# A helical minibinder against a bacterial toxin

Our target was the toxin component of a bacterial toxin-antitoxin system, or possibly one domain of it.

Target sequence: MKKPSYDLEEIKELLQGKDTRFVTRSSRQDAVKLGYAADDEMVNRILNITSKEFYKTMPAEKFPFFQDVYYTYDGTKKIYIKIQKSLTGKGVIISFKETV

Starting binder, 92 residues: QEEEEEEEEELREEDTELEMLIQFLIELLELMENRKGNPGELRKILEKFEEIFMERIEEEEKQQQGNKETKRLPRIAKKLLKKLKKLLKKYQ

A model of the two together, with the target as the first chain:
């Protein structure tokens, strides 16, 4: 896929509101392992990613959503970020974890 | 290229957390109760994903060791699914 399914700035705006975002338990747990102790810390890191860090968009296997994948770095640690919009239009953090 | 790592990440991410499934069901319920969206499409979505939802719920129940909090989520998901199916019958 050559371009994201979601507008990154729109996703960022949605993630800033607790009522307009959804953070999965797995993404939260993985973010804590990286030192992002609260959802807002994870969100703040995502606010700093750019369109140049976009890797690909992919269809979710079991849900009718596309998901956008970004890679970014926290120091030497490579972070895999997967985001989408929900059925009602919330910003969703599917994954936020260290990758190799 | 790094396709090997990407495929591994994709495979590990194909499972959906029970909380995500519950949120999806809540949003379906909201759309139906507020009469937003096409009822036929919402029915098809629920019918297509009901089997997946039940499989994930059962998988979560098997992996939980009697933790009260984790057993609450499968119970909530089943209640939401039952309520959605009731609402869909009203649309027929």
């Amino acid at each position: 896929m050559k371009k994201p399914s979601y507008d990154l700035e729109e996703i960022k705006e949605l993630l800033q509101g607790k009522d307009t975002r959804f953070v999965t338990r797995s993404s939260r747990q993985d973010a804590v392992k990286l030192g992002y102790a609260a959802d807002d810390e994870m969100v703040n890191r995502i606010l700093n990613i750019t369109s140049k860090e976009f890797y690909k968009t992919m269809p979710a296997e079991k849900f009718p959503f596309f998901q956008d994948v970004y890679y970014t770095y926290d120091g030497t640690k490579k972070i895999y970020i997967k985001i989408q919009k929900s059925l009602t239009g919330k910003g969703v953090i599917i994954s936020f974890k260290e990758t190799v | 290229q790094e396709e090997e790592e990407e495929e591994e990440e994709e495979l590990r991410e194909e499972d959906t957390e029970l909380e995500m499934l519950i949120q999806f069901l809540i949003e379906l319920l909201e759309l139906m109760e507020n009469r937003k969206g096409n009822p036929g499409e919402l029915r098809k979505i629920l019918e297509k994903f009901e089997e997946i939802f039940m499989e994930r719920i059962e998988e979560e129940e098997k992996q939980q060791q009697g933790n009260k909090e984790t057993k609450r989520l499968p119970r909530i998901a089943k209640k939401l699914l039952k309520k959605l199916k009731k609402l869909l019958k009203k649309y027929q």

The site on the target combined a hydrophobic strand surface, formed by Phe22, Val92 and Ile94, with two loops, one running from Lys62 to Phe65 and the other carrying Leu87 and Thr88. Beside them lay a polar helix bearing Arg25, Ser26 and Asp30. The binder met this site mainly with its first helix, supported by its second.

Each effect I describe came from a computed assessment of a predicted interface, so neither structures nor outcomes were measured. Every change was made in the binder, and each variant was compared with the working design, the best up to that point.

## Glu6→Asp/Glu27→Arg

This pair was predicted to diminish binding sharply, and no reliable pose emerged. Glu6 had only grazed the target's Lys56, whereas Glu27 had hydrogen-bonded to the target's Ser86 and Thr88 and to the backbone of Leu87 and Thr88. Arginine cannot accept hydrogen bonds as a carboxylate does, making it the likelier culprit.

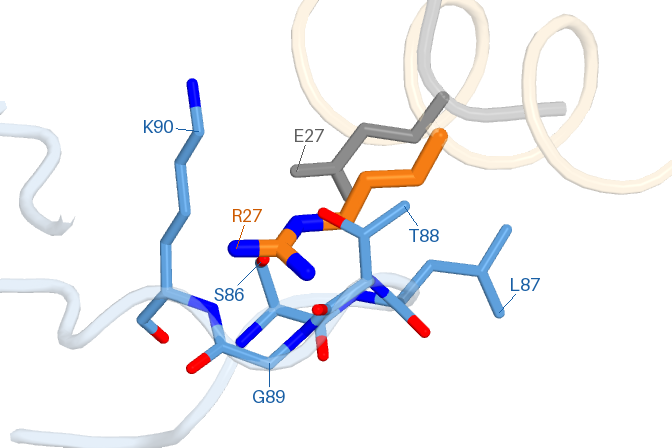
Glu27→Arg overlaid on the earlier pose near target Ser86 to Lys90, with the old side chain gray, the new one orange and target residues blue. The close-ups each come from a single predicted structure, whose polar contacts are dashed; some don't hold up in repeat predictions, and the text doesn't count them.

## Glu19→Ile

The calculation strongly disfavored Glu19→Ile, which yielded no trustworthy pose. Glu19 had only brushed the target's Phe22 and Arg25, so its contacts hardly explained the size of the effect. Perhaps a branched, nonpolar side chain suited this partly polar edge poorly.

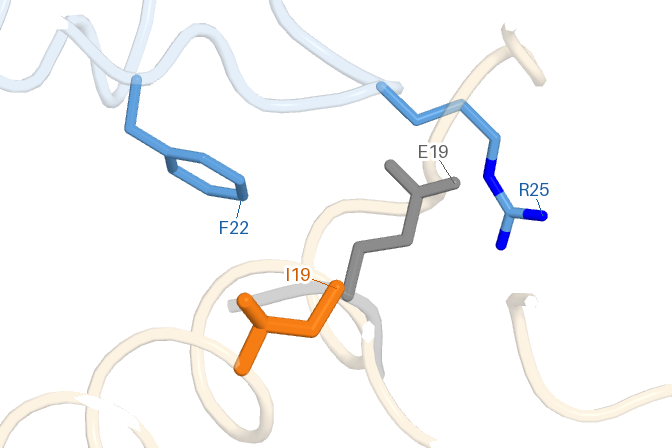
Glu19→Ile overlaid on the earlier pose beside target Phe22 and Arg25.

## Glu2→Arg/Glu17→Asp

Predicted binding was essentially unchanged by these two. Position 2 made no steady contact in either form, and Asp17 just reached the target's Ser26. The pose shifted, and binder Glu14 gained a salt bridge to target Lys97 while binder Glu9 left target Tyr80, possibly an even trade.

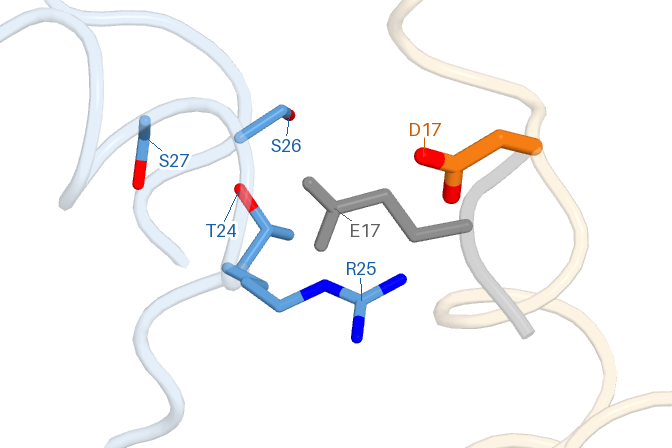
Glu17→Asp with target Thr24, Arg25, Ser26 and Ser27.

## Glu9→Gln

The calculation was indifferent to Glu9→Gln. Glutamate had rested on the target's Tyr80 and formed a salt bridge with its Lys97, while neutral glutamine kept only a faint touch on the lysine. That ion pair apparently contributed little, as is common where water competes for the charges.

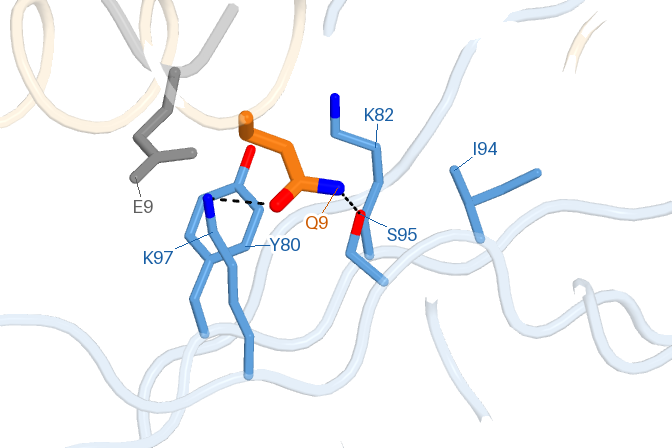
Glu9→Gln near target Tyr80 and Lys97, with the old binder overlaid on the new pose.

## Leu21→Lys/Glu27→Asp

Together these were predicted to destabilize the complex severely, leaving no dependable pose. Leu21 had lain against the target's Phe63, and lysine put a charge in place of that hydrophobic contact. Aspartate kept the charge of Glu27 but had less reach toward the target's Ser86 and Thr88. Either could have contributed.

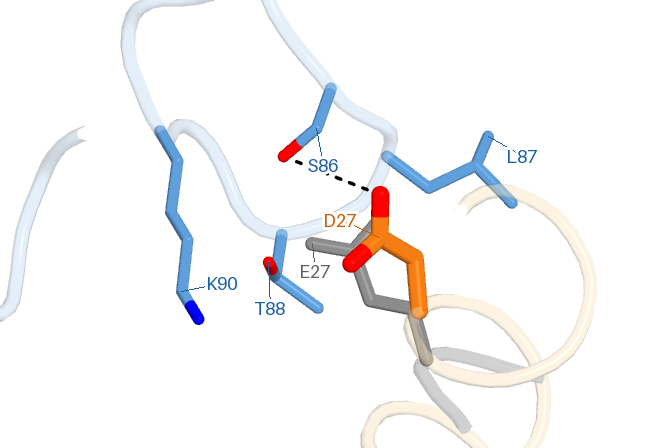
Glu27→Asp with target Ser86, Leu87, Thr88 and Lys90.

## Glu6→Asp

Alone, Glu6→Asp made no appreciable difference to predicted binding. The shorter side chain merely lost its slight contact with the target's Lys56. This pointed to Arg27 as the source of the first variant's large loss.

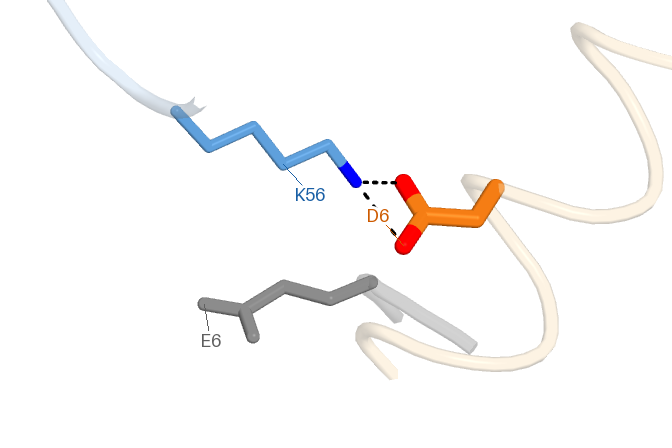
Glu6→Asp near target Lys56, with the old binder overlaid on the new pose.

## Glu14→Trp/Glu19→Gln

This combination left the modelled complex about as stable as before. Trp14, like the glutamate it replaced, found no steady partner. In a shifted pose, Gln19 lay against the target's Phe22 and hydrogen-bonded to the backbone of its Arg25. Position 19 thus seemed able to do without a charge if it kept a polar tip, which isoleucine had lacked.

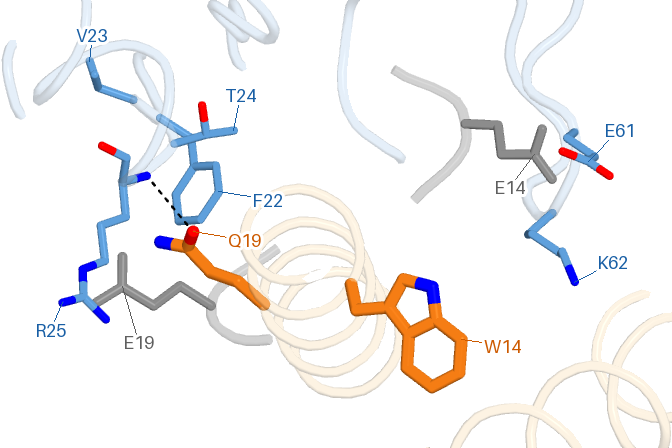
Glu19→Gln and Glu14→Trp with target Phe22 to Arg25, Glu61 and Lys62.

## Glu41→Gln/Arg43→Gln

These changes were predicted to boost binding, and the variant became the working design. Both sat in the second helix, with no steady target contact before or after. Elsewhere, binder Glu19 settled against target Phe22 and binder Phe53 against target Lys62, while binder Glu9 and Phe24 lost contact with target Tyr80 and Phe63, respectively. The benefit was presumably indirect, and could not be assigned to either glutamine.

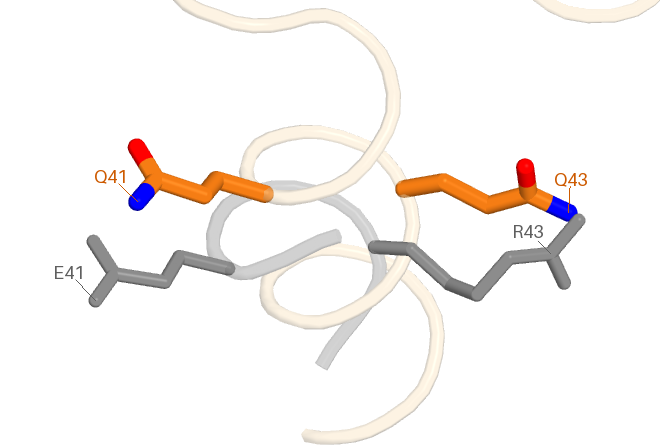
Glu41→Gln and Arg43→Gln, with no target residue close enough to be drawn.

## Phe49→Asp

Phe49→Asp was disfavored by the calculation. From the second helix, the ring had covered the target's Phe63 and Pro64, and aspartate held neither. Binder Phe53 also lost its contact with target Lys62, and binder Glu17 its salt bridge to that lysine. A small, charged side chain was probably a poor substitute against the loop's nonpolar face.

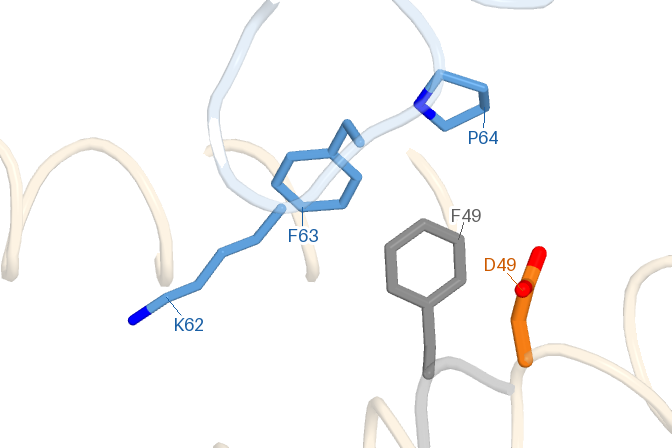
Phe49→Asp with target Lys62, Phe63 and Pro64.

## Glu19→Ser/Glu27→Asp

Predicted binding diminished with this pair. Ser19 kept a hydrogen bond to the target's Arg25 backbone but gave up packing against its Phe22, Thr24 and Arg25. Asp27 hydrogen-bonded to target Thr88, yet lost the bonds to Ser86 and the loop backbone. The pose shifted, and binder Thr16 lost its bond to target Ser26. Both side chains may have been too short, though their effects were not separated.

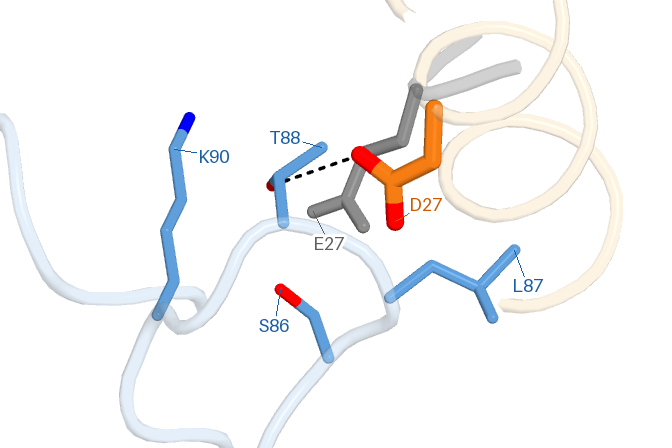
Glu27→Asp beside target Ser86, Leu87, Thr88 and Lys90.

## Leu28→Met

The calculation favored Leu28→Met, which was carried forward into the working design. Both side chains lay against the target's Leu87, and elsewhere binder Phe49 lost its contact with target Pro64, so the contacts offered no clear explanation. Flexible, unbranched methionine may have fitted the leucine more comfortably.

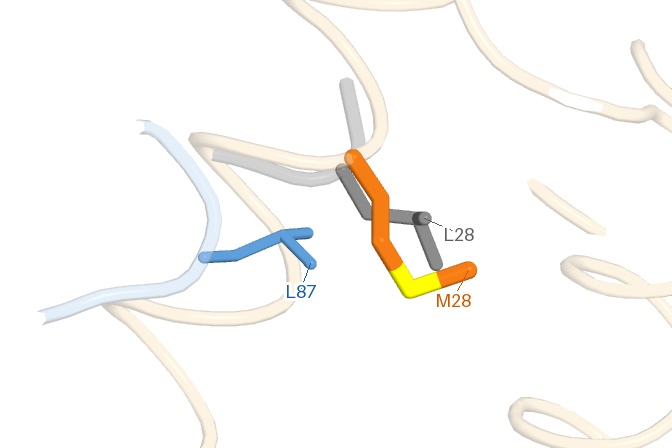
Leu28→Met with target Leu87.

## Gln23→Met/Glu27→Gln

A large predicted loss of binding followed these changes. Met23 stayed on the target's Phe22, as glutamine had. Gln27 kept hydrogen bonds to target Ser86 and the Leu87 backbone but lost those to Thr88, and binder Met20 slipped off target Phe22 and Val92. An amide swaps one accepting oxygen for a donor, which may have suited the loop poorly, although Met23 could have shared the blame.

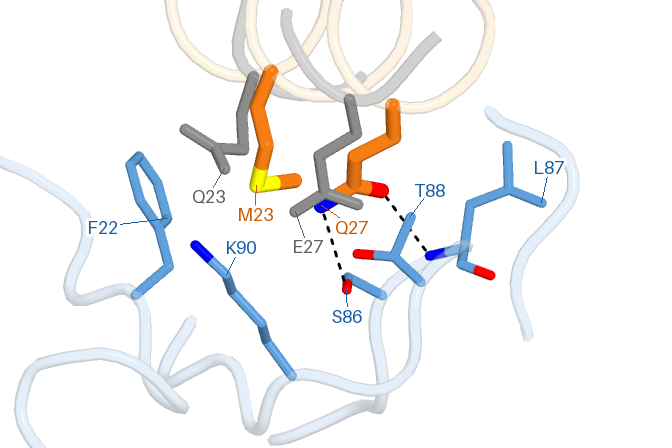
Glu27→Gln and Gln23→Met with target Phe22, Ser86, Leu87, Thr88 and Lys90.

## Glu5→Tyr/Glu27→Leu

This variant was heavily disfavored, and the calculation could not place it reliably. Glu5 had no steady target contact in the working design. Leucine at 27 could make none of glutamate's hydrogen bonds to the target's Ser86 to Thr88 segment, so I suspected that change more.

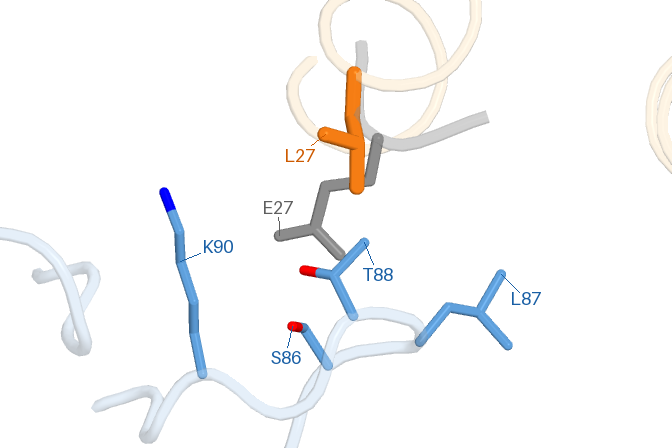
Glu27→Leu with target Ser86, Leu87, Thr88 and Lys90.

## Glu27→Ser

By itself, Glu27→Ser was predicted to destabilize the complex greatly. Serine still touched the target's Leu87, but every hydrogen bond from this position disappeared, and binder Met20 lost contact with target Val92. This was the cleanest evidence on Glu27. Taken with the other replacements, it suggested that the loop needed both glutamate's reach and its carboxylate.

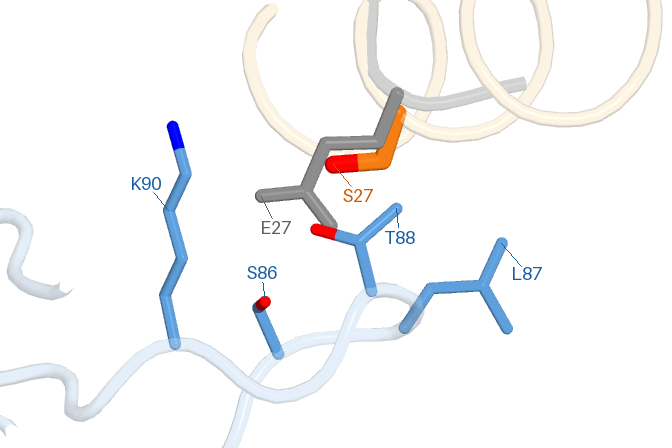
Glu27→Ser with target Ser86, Leu87, Thr88 and Lys90.

## Arg12→His

Arg12→His was neither favored nor disfavored. In the working design, arginine formed a salt bridge with the target's Asp30 but also sat near its like-charged Lys33. Histidine lost both and rested on target Ser26, while binder Asp15 gained a salt bridge to target Arg25. These gains and losses may have cancelled.

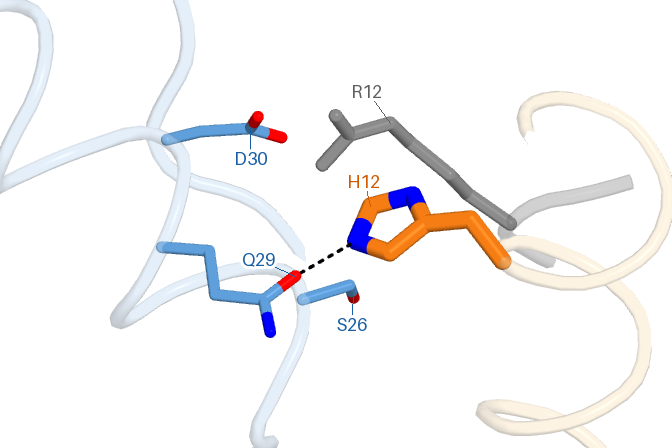
Arg12→His near target Ser26, Gln29 and Asp30, with the old binder overlaid on the new pose.

## Glu5→Met/Leu31→Phe

The pair was predicted to diminish binding. Position 5 remained without a steady partner, and Phe31 lay against the target's Leu87 and Thr88 just as leucine had. The contacts did not explain the loss. The ring may have been too bulky, but it was never tried alone.

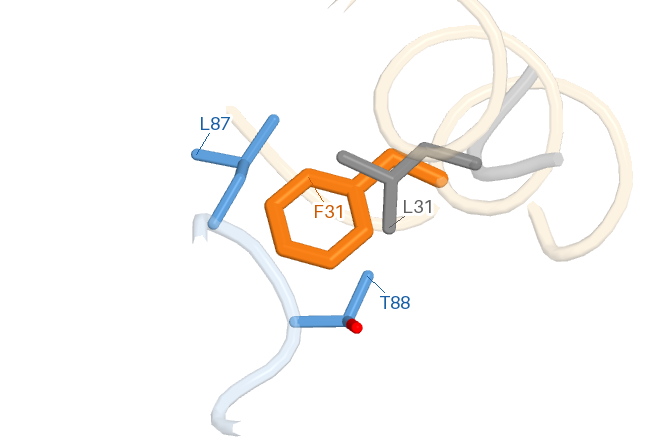
Leu31→Phe with target Leu87 and Thr88.

## Glu9→Gln/Phe24→Gly

Predicted stability held roughly steady with these changes. Gln9 lost a marginal contact with the target's Lys97. Phe24 had nestled against target Pro64, Phe65 and Leu87, whereas glycine only skimmed Leu87. Binder Ile52 moved onto target Phe63 as binder Phe53 left it and Lys62. That repacking may have compensated, but the contacts did not really explain why losing a whole ring cost so little.

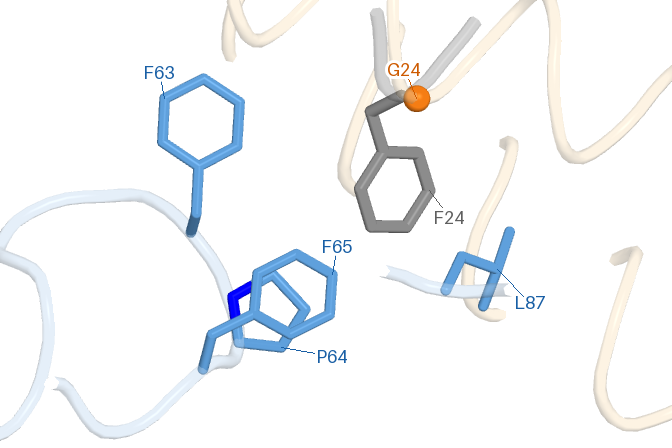
Phe24→Gly with target Phe63, Pro64, Phe65 and Leu87.

## Phe24→Tyr

Here Phe24→Tyr had little effect on predicted binding. Tyrosine kept the contacts with the target's Pro64, Phe65 and Leu87 and added one with Phe63. Since both glycine and tyrosine were tolerated, this position appeared permissive despite its many neighbors.

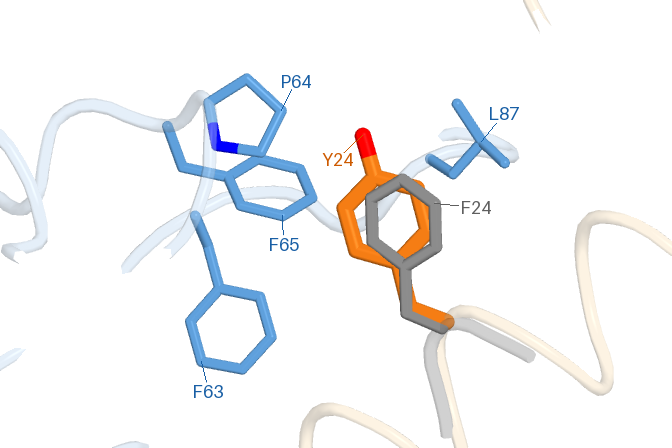
Phe24→Tyr with target Phe63, Pro64, Phe65 and Leu87.

## Glu17→Asn/Leu73→Tyr

These changes were predicted to stabilize the complex, and both entered the working design. Glu17 had formed a salt bridge with the target's Lys62 while sitting close to its like-charged Glu61. Neutral asparagine shed both interactions and only lightly touched target Lys62 and Phe63. In the third helix, Tyr73 just reached target Arg25 where leucine had made no steady contact, and binder Thr70 came to rest on that arginine. Relief of repulsion, the new third-helix contacts, or both might have accounted for the gain.

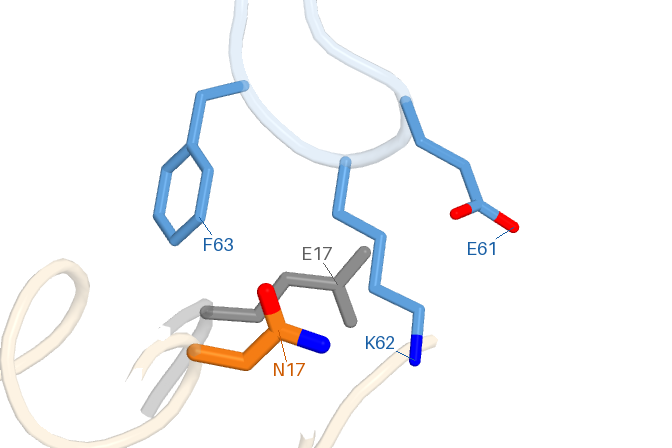
Glu17→Asn with target Glu61, Lys62 and Phe63.

## What this target wanted from a binder

That last variant was the best overall, carrying Glu17→Asn/Leu28→Met/Glu41→Gln/Arg43→Gln/Leu73→Tyr. Its interface was predicted with confidence, and the calculation favored it far above the starting design.

Final binder: QEEEEEEEEELREEDTNLEMLIQFLIEMLELMENRKGNPGQLQKILEKFEEIFMERIEEEEKQQQGNKETKRYPRIAKKLLKKLKKLLKKYQ

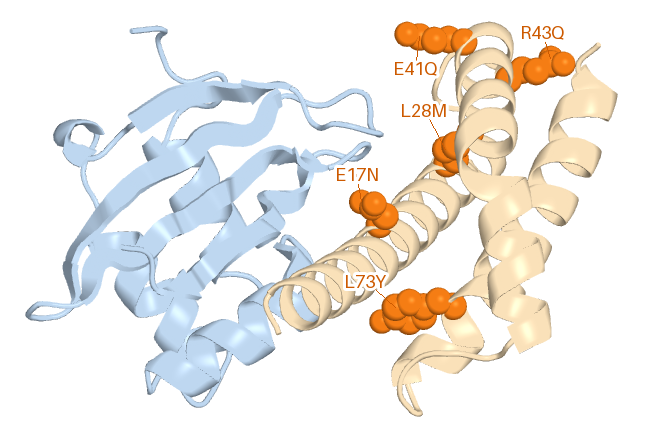
The final complex, with the target pale blue, the binder pale orange and side chains that differ from the start shown as orange spheres.

Above all, the predictions favored glutamate at binder position 27, hydrogen-bonding to the target's Ser86 to Thr88 segment. They also favored hydrophobic support beside it, with methionine preferred to leucine at 28 and Leu31 retained, both against target Leu87. Binder Phe49, Leu21 and Phe53 covered target Phe63, and binder Met20 spanned target Phe22, Phe63 and Ile94, though of these only Phe49 was changed on its own.

At the polar edge, the predictions favored a long, polar side chain at binder position 19, glutamate or glutamine, able to lie on target Phe22 and bond to the Arg25 backbone. Neutral Asn17 and Tyr73 were favored as a pair, as were Gln41 and Gln43 away from the interface. Binder positions 6, 9, 12 and 24 tolerated the changes tried, and individual salt bridges seemed to count for little.

The predictions argued against replacing Glu27, even with aspartate or glutamine, and against isoleucine at 19 or aspartate at 49. More tentatively, since each came with a second change, they discouraged lysine at 21 and phenylalanine at 31.